The starting design is a nanobody (VHH) against bacterial holo-[acyl-carrier-protein] synthase. All structures and outcomes here are computed predictions, not measurements, and real binding may differ.

Target sequence: MIIGTGIDLVDIPRFERTLERTPRLLQRLFAPSERTLRLASLAARYAAKEALIKALGGSDGVHWTEIEIASEPSGRPVFVLSGSTAAVVAERGITSLHLSMSHDAGLATAFVVAEGAPL

Starting nanobody: QVQLVESGGGLVQPGGSLRLSCAASGFTFKEYLMTWVRQAPGKGPEWIATIFWRGKADYADSTKGRFTISRDNAKNTLYLQMTSLKPEDTALYYCARGILVDLDEGNSPYRGPGTQVTVSS

Numbering runs sequentially along each chain, with no antibody scheme. The nanobody's CDR2 lies against a helical part of the target: F52 meets target L19, E20 and P23, while W53 spans target E16, L19, E20, L39 and L42. Binder R54 forms a salt bridge with target E16, and binder K56 and D58 touch target E20 and P23, respectively.

In CDR1, E31 and Y32 follow the target stretch from T36 to L39, and L33 rests on target L26. From CDR3, I99 reaches target L26 and R35, and V101 meets target Q27. Each design is compared with the best so far, called the working design.

## Design 1: F52->S

Binder F52, whose ring covers target L19, E20 and P23, becomes serine. The design ranks worse and is set aside. The nanobody cannot be placed reliably, so there are no new contacts to read, but a small polar group probably cannot replace the ring's nonpolar surface.

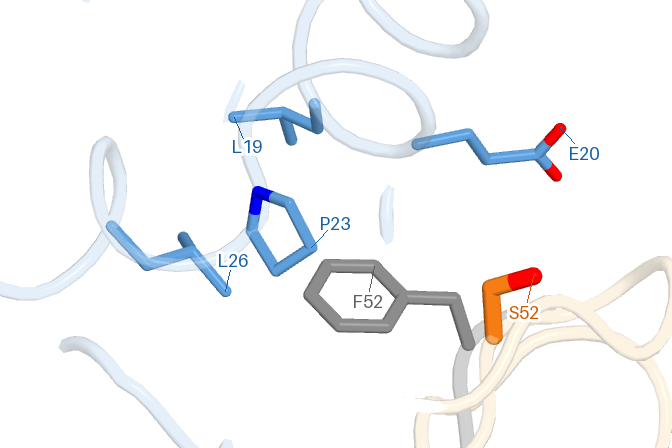
F52->S beside target L19, E20, P23 and L26, with the old side chain gray, the new one orange and target residues blue. Dashes in these pictures mark polar contacts in a single prediction; some don't hold up in repeat predictions, and the text doesn't count them.

## Design 2: D104->S

This mutation removes a charge from CDR3, where D104 has no consistent contact with the target. The ranking is essentially unchanged, and the starting design stays. Serine makes no lasting contact either, which likely explains the indifference.

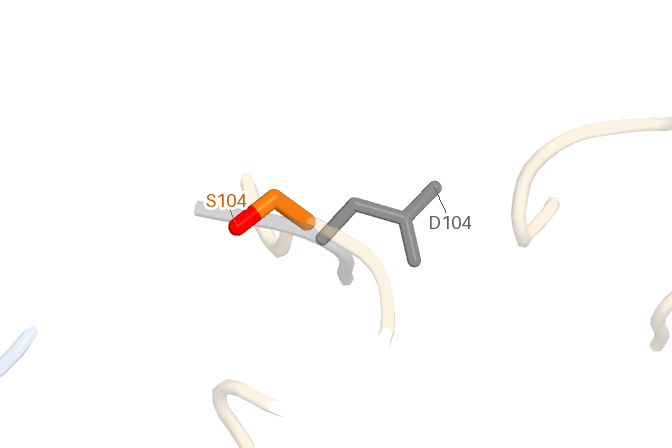
D104->S, with no target residue near enough to draw.

## Design 3: F29->L and I99->Y

Binder F29 in CDR1 has no regular target partner, while I99 touches target L26 and R35. The pair brings a large predicted gain and becomes the working design.

L29 stays out of contact. Y99 keeps the old partners, extends to target P23 and Q27, and makes a backbone-to-backbone hydrogen bond with R35. Elsewhere, binder R54 loses its salt bridge and approaches the like-charged target R17. The broader tyrosine is the likelier source of the gain, although the mutations are not separated.

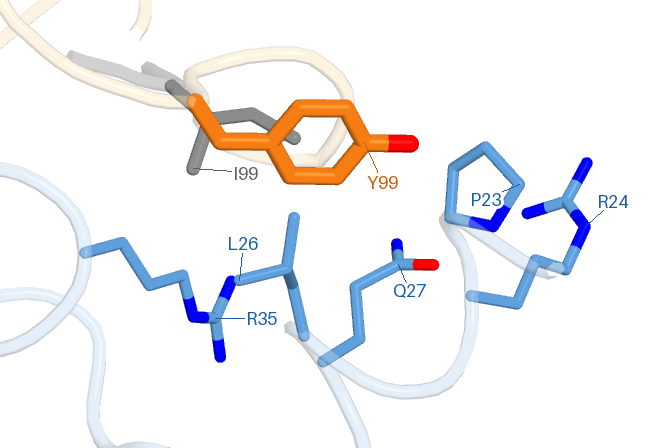
I99->Y among target P23, R24, L26, Q27 and R35.

## Design 4: L33->I

In CDR1, the leucine resting on target L26 becomes its isomer, isoleucine. The modelled interface improves, and I33 is carried forward. The new side chain only grazes L26, so the contacts do not explain the gain. Branching closer to the backbone may suit the local shape.

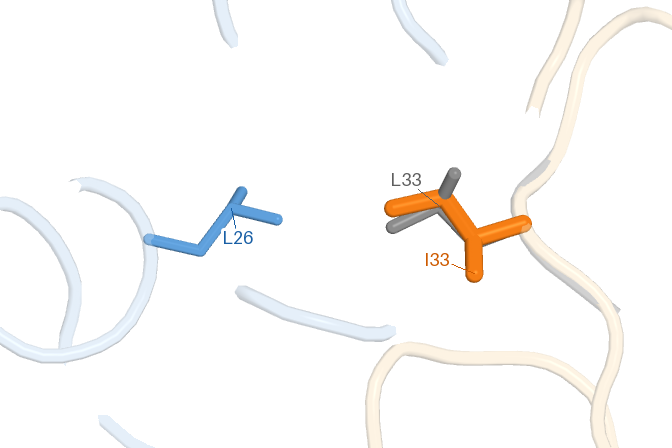
L33->I next to target L26.

## Design 5: K56->S and V101->E

Binder K56 lies against target E20 and hydrogen bonds to its backbone; V101 by now has no stable contact. Together the mutations are expected to reduce affinity sharply, and the pair is dropped.

S56 hydrogen bonds to E20, and E101 brushes target Q27. A charge near the interface without a complementary partner could be costly, but this design cannot assign the loss to either mutation.

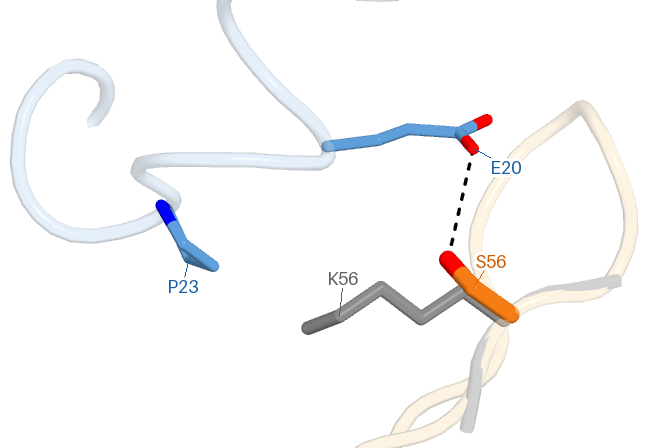
K56->S with target E20 and P23.

## Design 6: L29->F, K56->S and L100->V

Binder position 29 returns to phenylalanine, K56 beside target E20 again becomes serine, and L100 in CDR3 shortens to valine. Neither leucine has a persistent target contact. This combination ranks higher and becomes the working design.

S56 now nestles against E20, with hydrogen bonds involving the side chains and backbones of both residues. F29 remains out of contact, V100 skims target T36, and binder E31, I33 and F52 regain contact with target R38, L26 and L19, respectively. Serine's short reach plausibly suits E20, though the credit is shared. Its presence here also points to V101->E as the likelier problem in design 5.

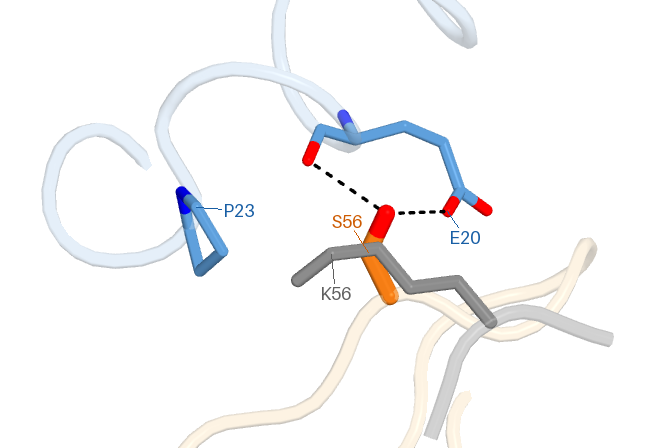
K56->S near target E20 and P23.

## Design 7: S56->K and Y99->L

Binder S56, bonded to target E20, reverts to lysine. Leucine replaces Y99, which currently touches target L26, hydrogen bonds to Q27 and pairs with the R35 backbone. The result is a predicted loss, so the working design stands.

K56 touches E20 without hydrogen bonding. L99 keeps the packing and the backbone bond, but cannot hydrogen bond to Q27. Lost polar contacts at either position could account for the drop.

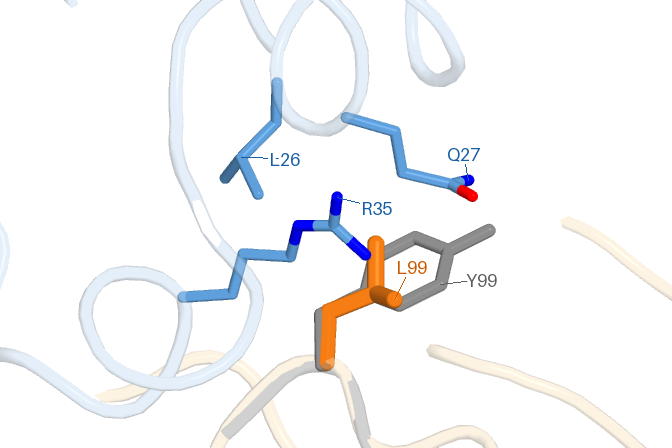
Y99->L against target L26, Q27 and R35.

## Design 8: W53->L and V100->N

Binder W53 stretches across target E16, L19, E20, L39 and L42, whereas V100 only skims target T36. With both mutated, the modelled interface deteriorates badly, and neither change is kept.

L53 retains L39 and bonds to E16 through its backbone, but gives up L19, E20 and L42. N100 finds no regular partner. Leucine is hydrophobic, yet probably too small to cover the patch that tryptophan spans; a contribution from N100 cannot be excluded.

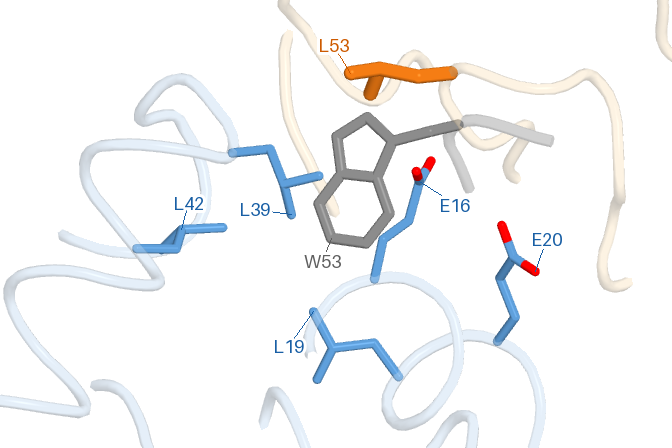
W53->L with target E16, L19, E20, L39 and L42.

## Design 9: F52->S and V100->S

Serines replace binder F52, now over target L19, P23 and L26, and V100, at the fringe of target T36. This design ranks far lower and is discarded.

S52 touches only target E20, and S100 has no lasting contact. New contacts from binder W47 and Y59 to target R24 do not compensate. Read with design 1, this suggests that the nonpolar patch needs the ring's coverage.

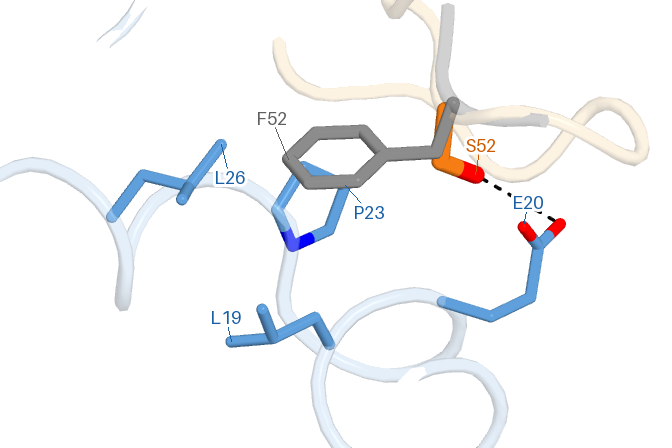
F52->S facing target L19, E20, P23 and L26.

## Design 10: F52->Y, S56->K and Y99->F

The binder ring over target L19, P23 and L26 gains a hydroxyl, the ring bonded to target Q27 loses one, and lysine replaces the serine at target E20. The combination is expected to reduce affinity and is not adopted.

Y52 hydrogen bonds to the P23 backbone but leaves L26. F99 lacks the Q27 bond, and K56 keeps only its backbone hydrogen bond to E20, alongside packing. The added bond apparently does not repay these losses.

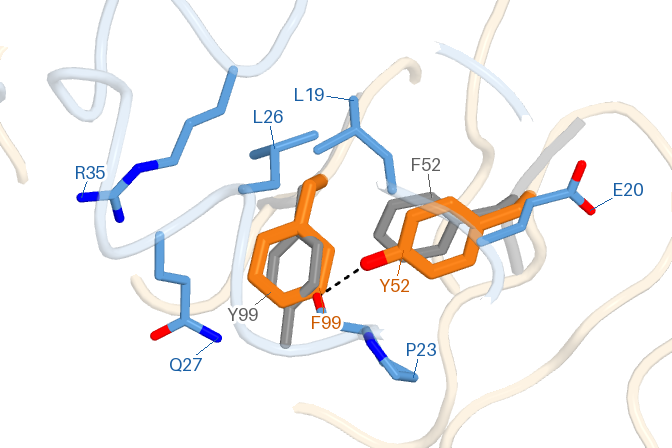
Y99->F and F52->Y with target L19, E20, P23, L26, Q27 and R35.

## Design 11: S56->K and Y99->I

Binder S56 and Y99, the hydrogen-bond partners of target E20 and Q27, return to their starting identities. The predicted loss is large, and the working design is retained.

K56 touches target E20 and P23 without hydrogen bonds. I99 keeps the backbone bond to target R35 but loses the Q27 bond, while binder I33 and F52 leave target L26. Design 7 also carries K56 and loses less, so isoleucine's shape seems less suitable here than leucine's.

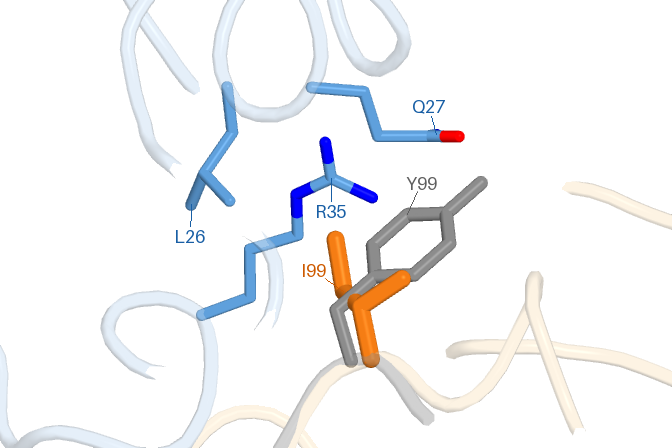
Y99->I beside target L26, Q27 and R35.

## Design 12: Y32->W, G55->N and S56->N

Binder Y32 lies along target L37 and R38; in CDR2, G55 grazes target E20 and S56 bonds to it. The triple mutant ranks much worse and is left behind.

W32 adds target T36, and both asparagines make hydrogen bonds to E20 involving backbone atoms. However, serine's side-chain bond to the E20 carboxylate disappears, as does packing between binder E31 and target R38. The larger residues may fit awkwardly, but the contacts single out no cause.

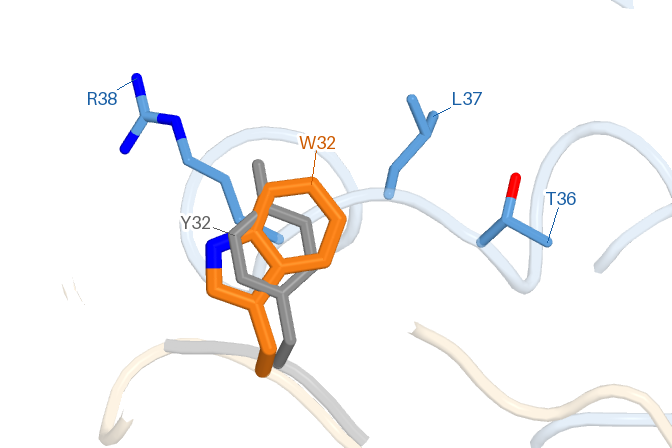
Y32->W along target T36, L37 and R38.

## Design 13: S56->K and Y99->F

These mutations remove the binder hydroxyls that face target E20 and Q27. The modelled interface deteriorates, so S56 and Y99 stay.

F99 touches target P23, L26, Q27 and R35 but cannot hydrogen bond to Q27, and K56 merely leans on E20. Broad ring contact seems not to make up for the missing polar bonds. Design 10 fares similarly, suggesting that its extra F52->Y offers no rescue.

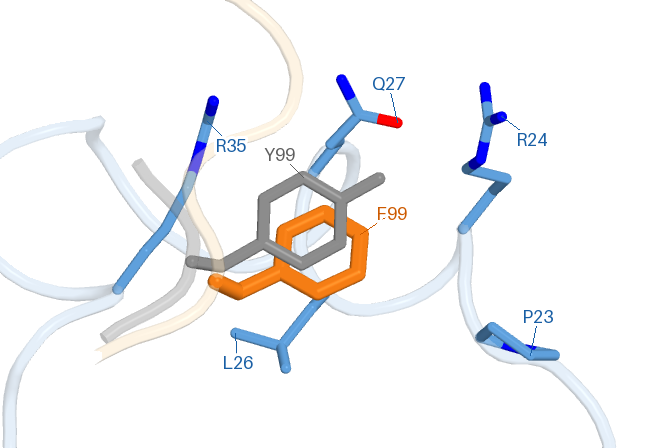
Y99->F among target P23, R24, L26, Q27 and R35.

## Design 14: R54->Y

In the working design, binder R54 forms a salt bridge with target E16, touches E20 and bonds to it through its backbone. Tyrosine here is expected to reduce affinity greatly and is rejected.

Y54 only rests against E16. This single mutation isolates position 54, and the likely explanation is that a flexible, positive side chain suits these acidic residues better than a neutral ring.

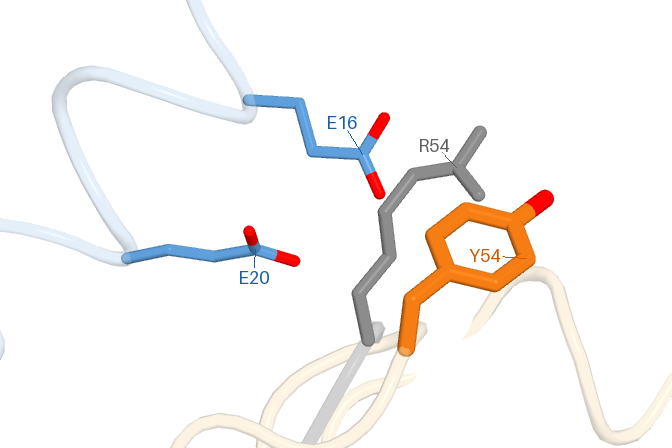
R54->Y beside target E16 and E20.

## Design 15: Y32->K

Lysine replaces the CDR1 tyrosine lying against target L37 and R38. The design ranks far lower, and Y32 stays. No dependable binding arrangement emerges, so any reason is tentative: lysine removes a flat packing surface and may bring a positive charge too near R38.

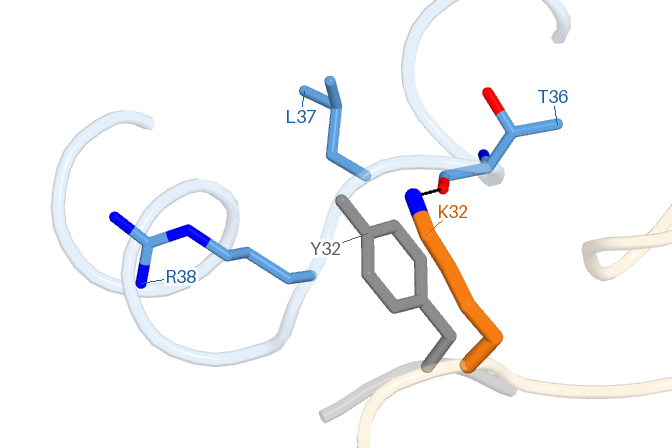
Y32->K with target T36, L37 and R38.

## Design 16: I33->Y and P109->N

Binder I33 contacts target L26, and P109 in CDR3 lightly brushes target T36. Mutating both gives a large predicted loss, leaving the working design unchanged.

Y33 keeps L26, reaches target L42 and bonds to the R35 backbone, while N109 has no regular contact. Meanwhile, binder F52 leaves target L19, and binder S56 loses its backbone-mediated bonds with E20. Extra bulk at 33 may displace CDR2, or losing proline may loosen CDR3.

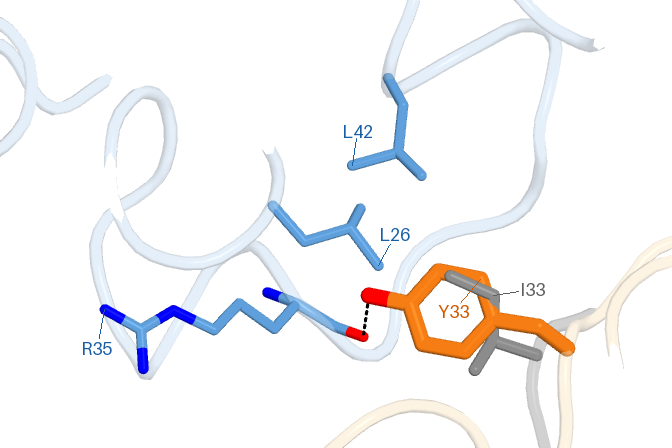
I33->Y near target L26, R35 and L42.

## Design 17: S56->D and Y99->F

Aspartate replaces the binder serine bonded to target E20, and phenylalanine replaces the tyrosine bonded to target Q27. The pair ranks far worse and is not kept.

The nanobody's placement is too uncertain to read contacts. Design 13 also carries F99 and suffers less, which implicates D56, probably through repulsion from the negatively charged E20.

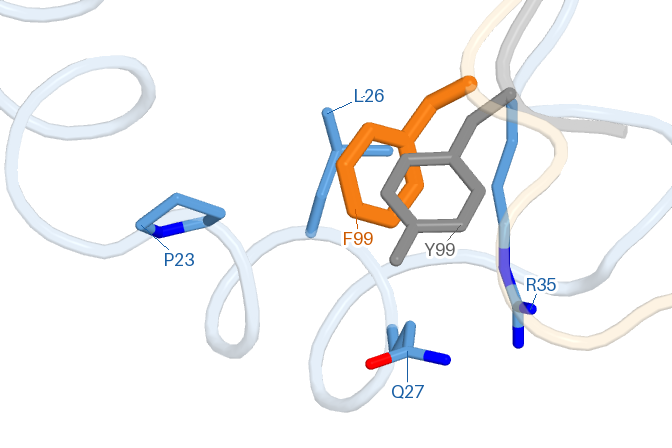
Y99->F with target P23, L26, Q27 and R35.

## Design 18: W53->K, R54->H and S56->N

All these CDR2 residues contact target E20; W53 also covers target L19, L39 and L42, and R54 pairs with target E16. The modelled interface deteriorates severely, and the mutations are dropped.

The nanobody shifts. K53 takes over the E16 salt bridge and touches L39, H54 disengages, and N56 meets E20 without hydrogen bonds. Binder D102 gains a salt bridge to target R35, but Y99 loses its Q27 bond. New charge pairs apparently cannot replace the lost packing and hydrogen bonds.

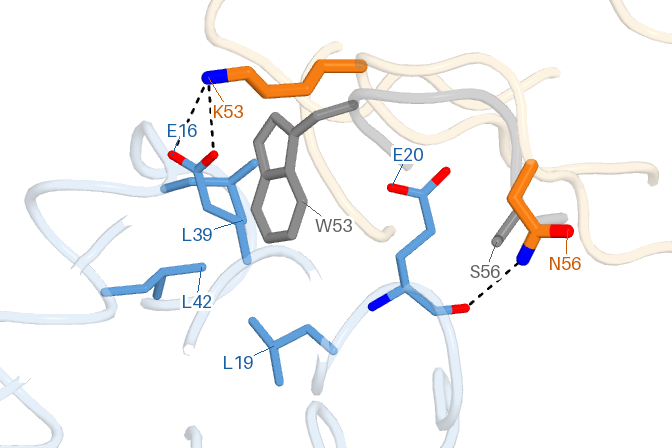
W53->K and S56->N with target E16, L19, E20, L39 and L42.

## The resulting design and what the target favors

Design 6 is the best overall. It carries L33->I, K56->S, I99->Y and L100->V, ranks far better than the start, and has a confidently predicted interface.

Final sequence: QVQLVESGGGLVQPGGSLRLSCAASGFTFKEYIMTWVRQAPGKGPEWIATIFWRGSADYADSTKGRFTISRDNAKNTLYLQMTSLKPEDTALYYCARGYVVDLDEGNSPYRGPGTQVTVSS

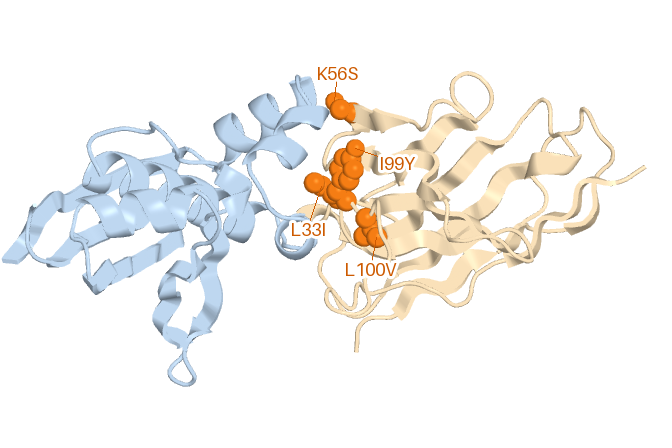
The whole final complex, with the target pale blue, the binder pale orange and side chains that differ from the start as orange spheres.

The predictions favor aromatic cover for the target's nonpolar surface: binder F52 over L19, P23 and L26, and binder W53 across L19, L39 and L42. Beside it, the acidic target E16 and E20 are best served by a positive R54 and a small, hydrogen-bonding S56. In CDR1, the preference is for Y32 along the target loop and a compact I33 at target L26. In CDR3, Y99 combines packing against target L26 with hydrogen bonds to Q27 and the R35 backbone. Support for W53, S56 and Y99 comes from combined mutations, and V100 has no separately established benefit.

The predictions disfavor shrinking the rings at binder positions 52 and 53, replacing R54 with a neutral ring, and placing like charges together, as with lysine at 32 or aspartate at 56. Bulk at 33 and an acid at 101 are also suspect. Across these models, an added contact seldom helps when it costs the existing fit around target E20 and L26.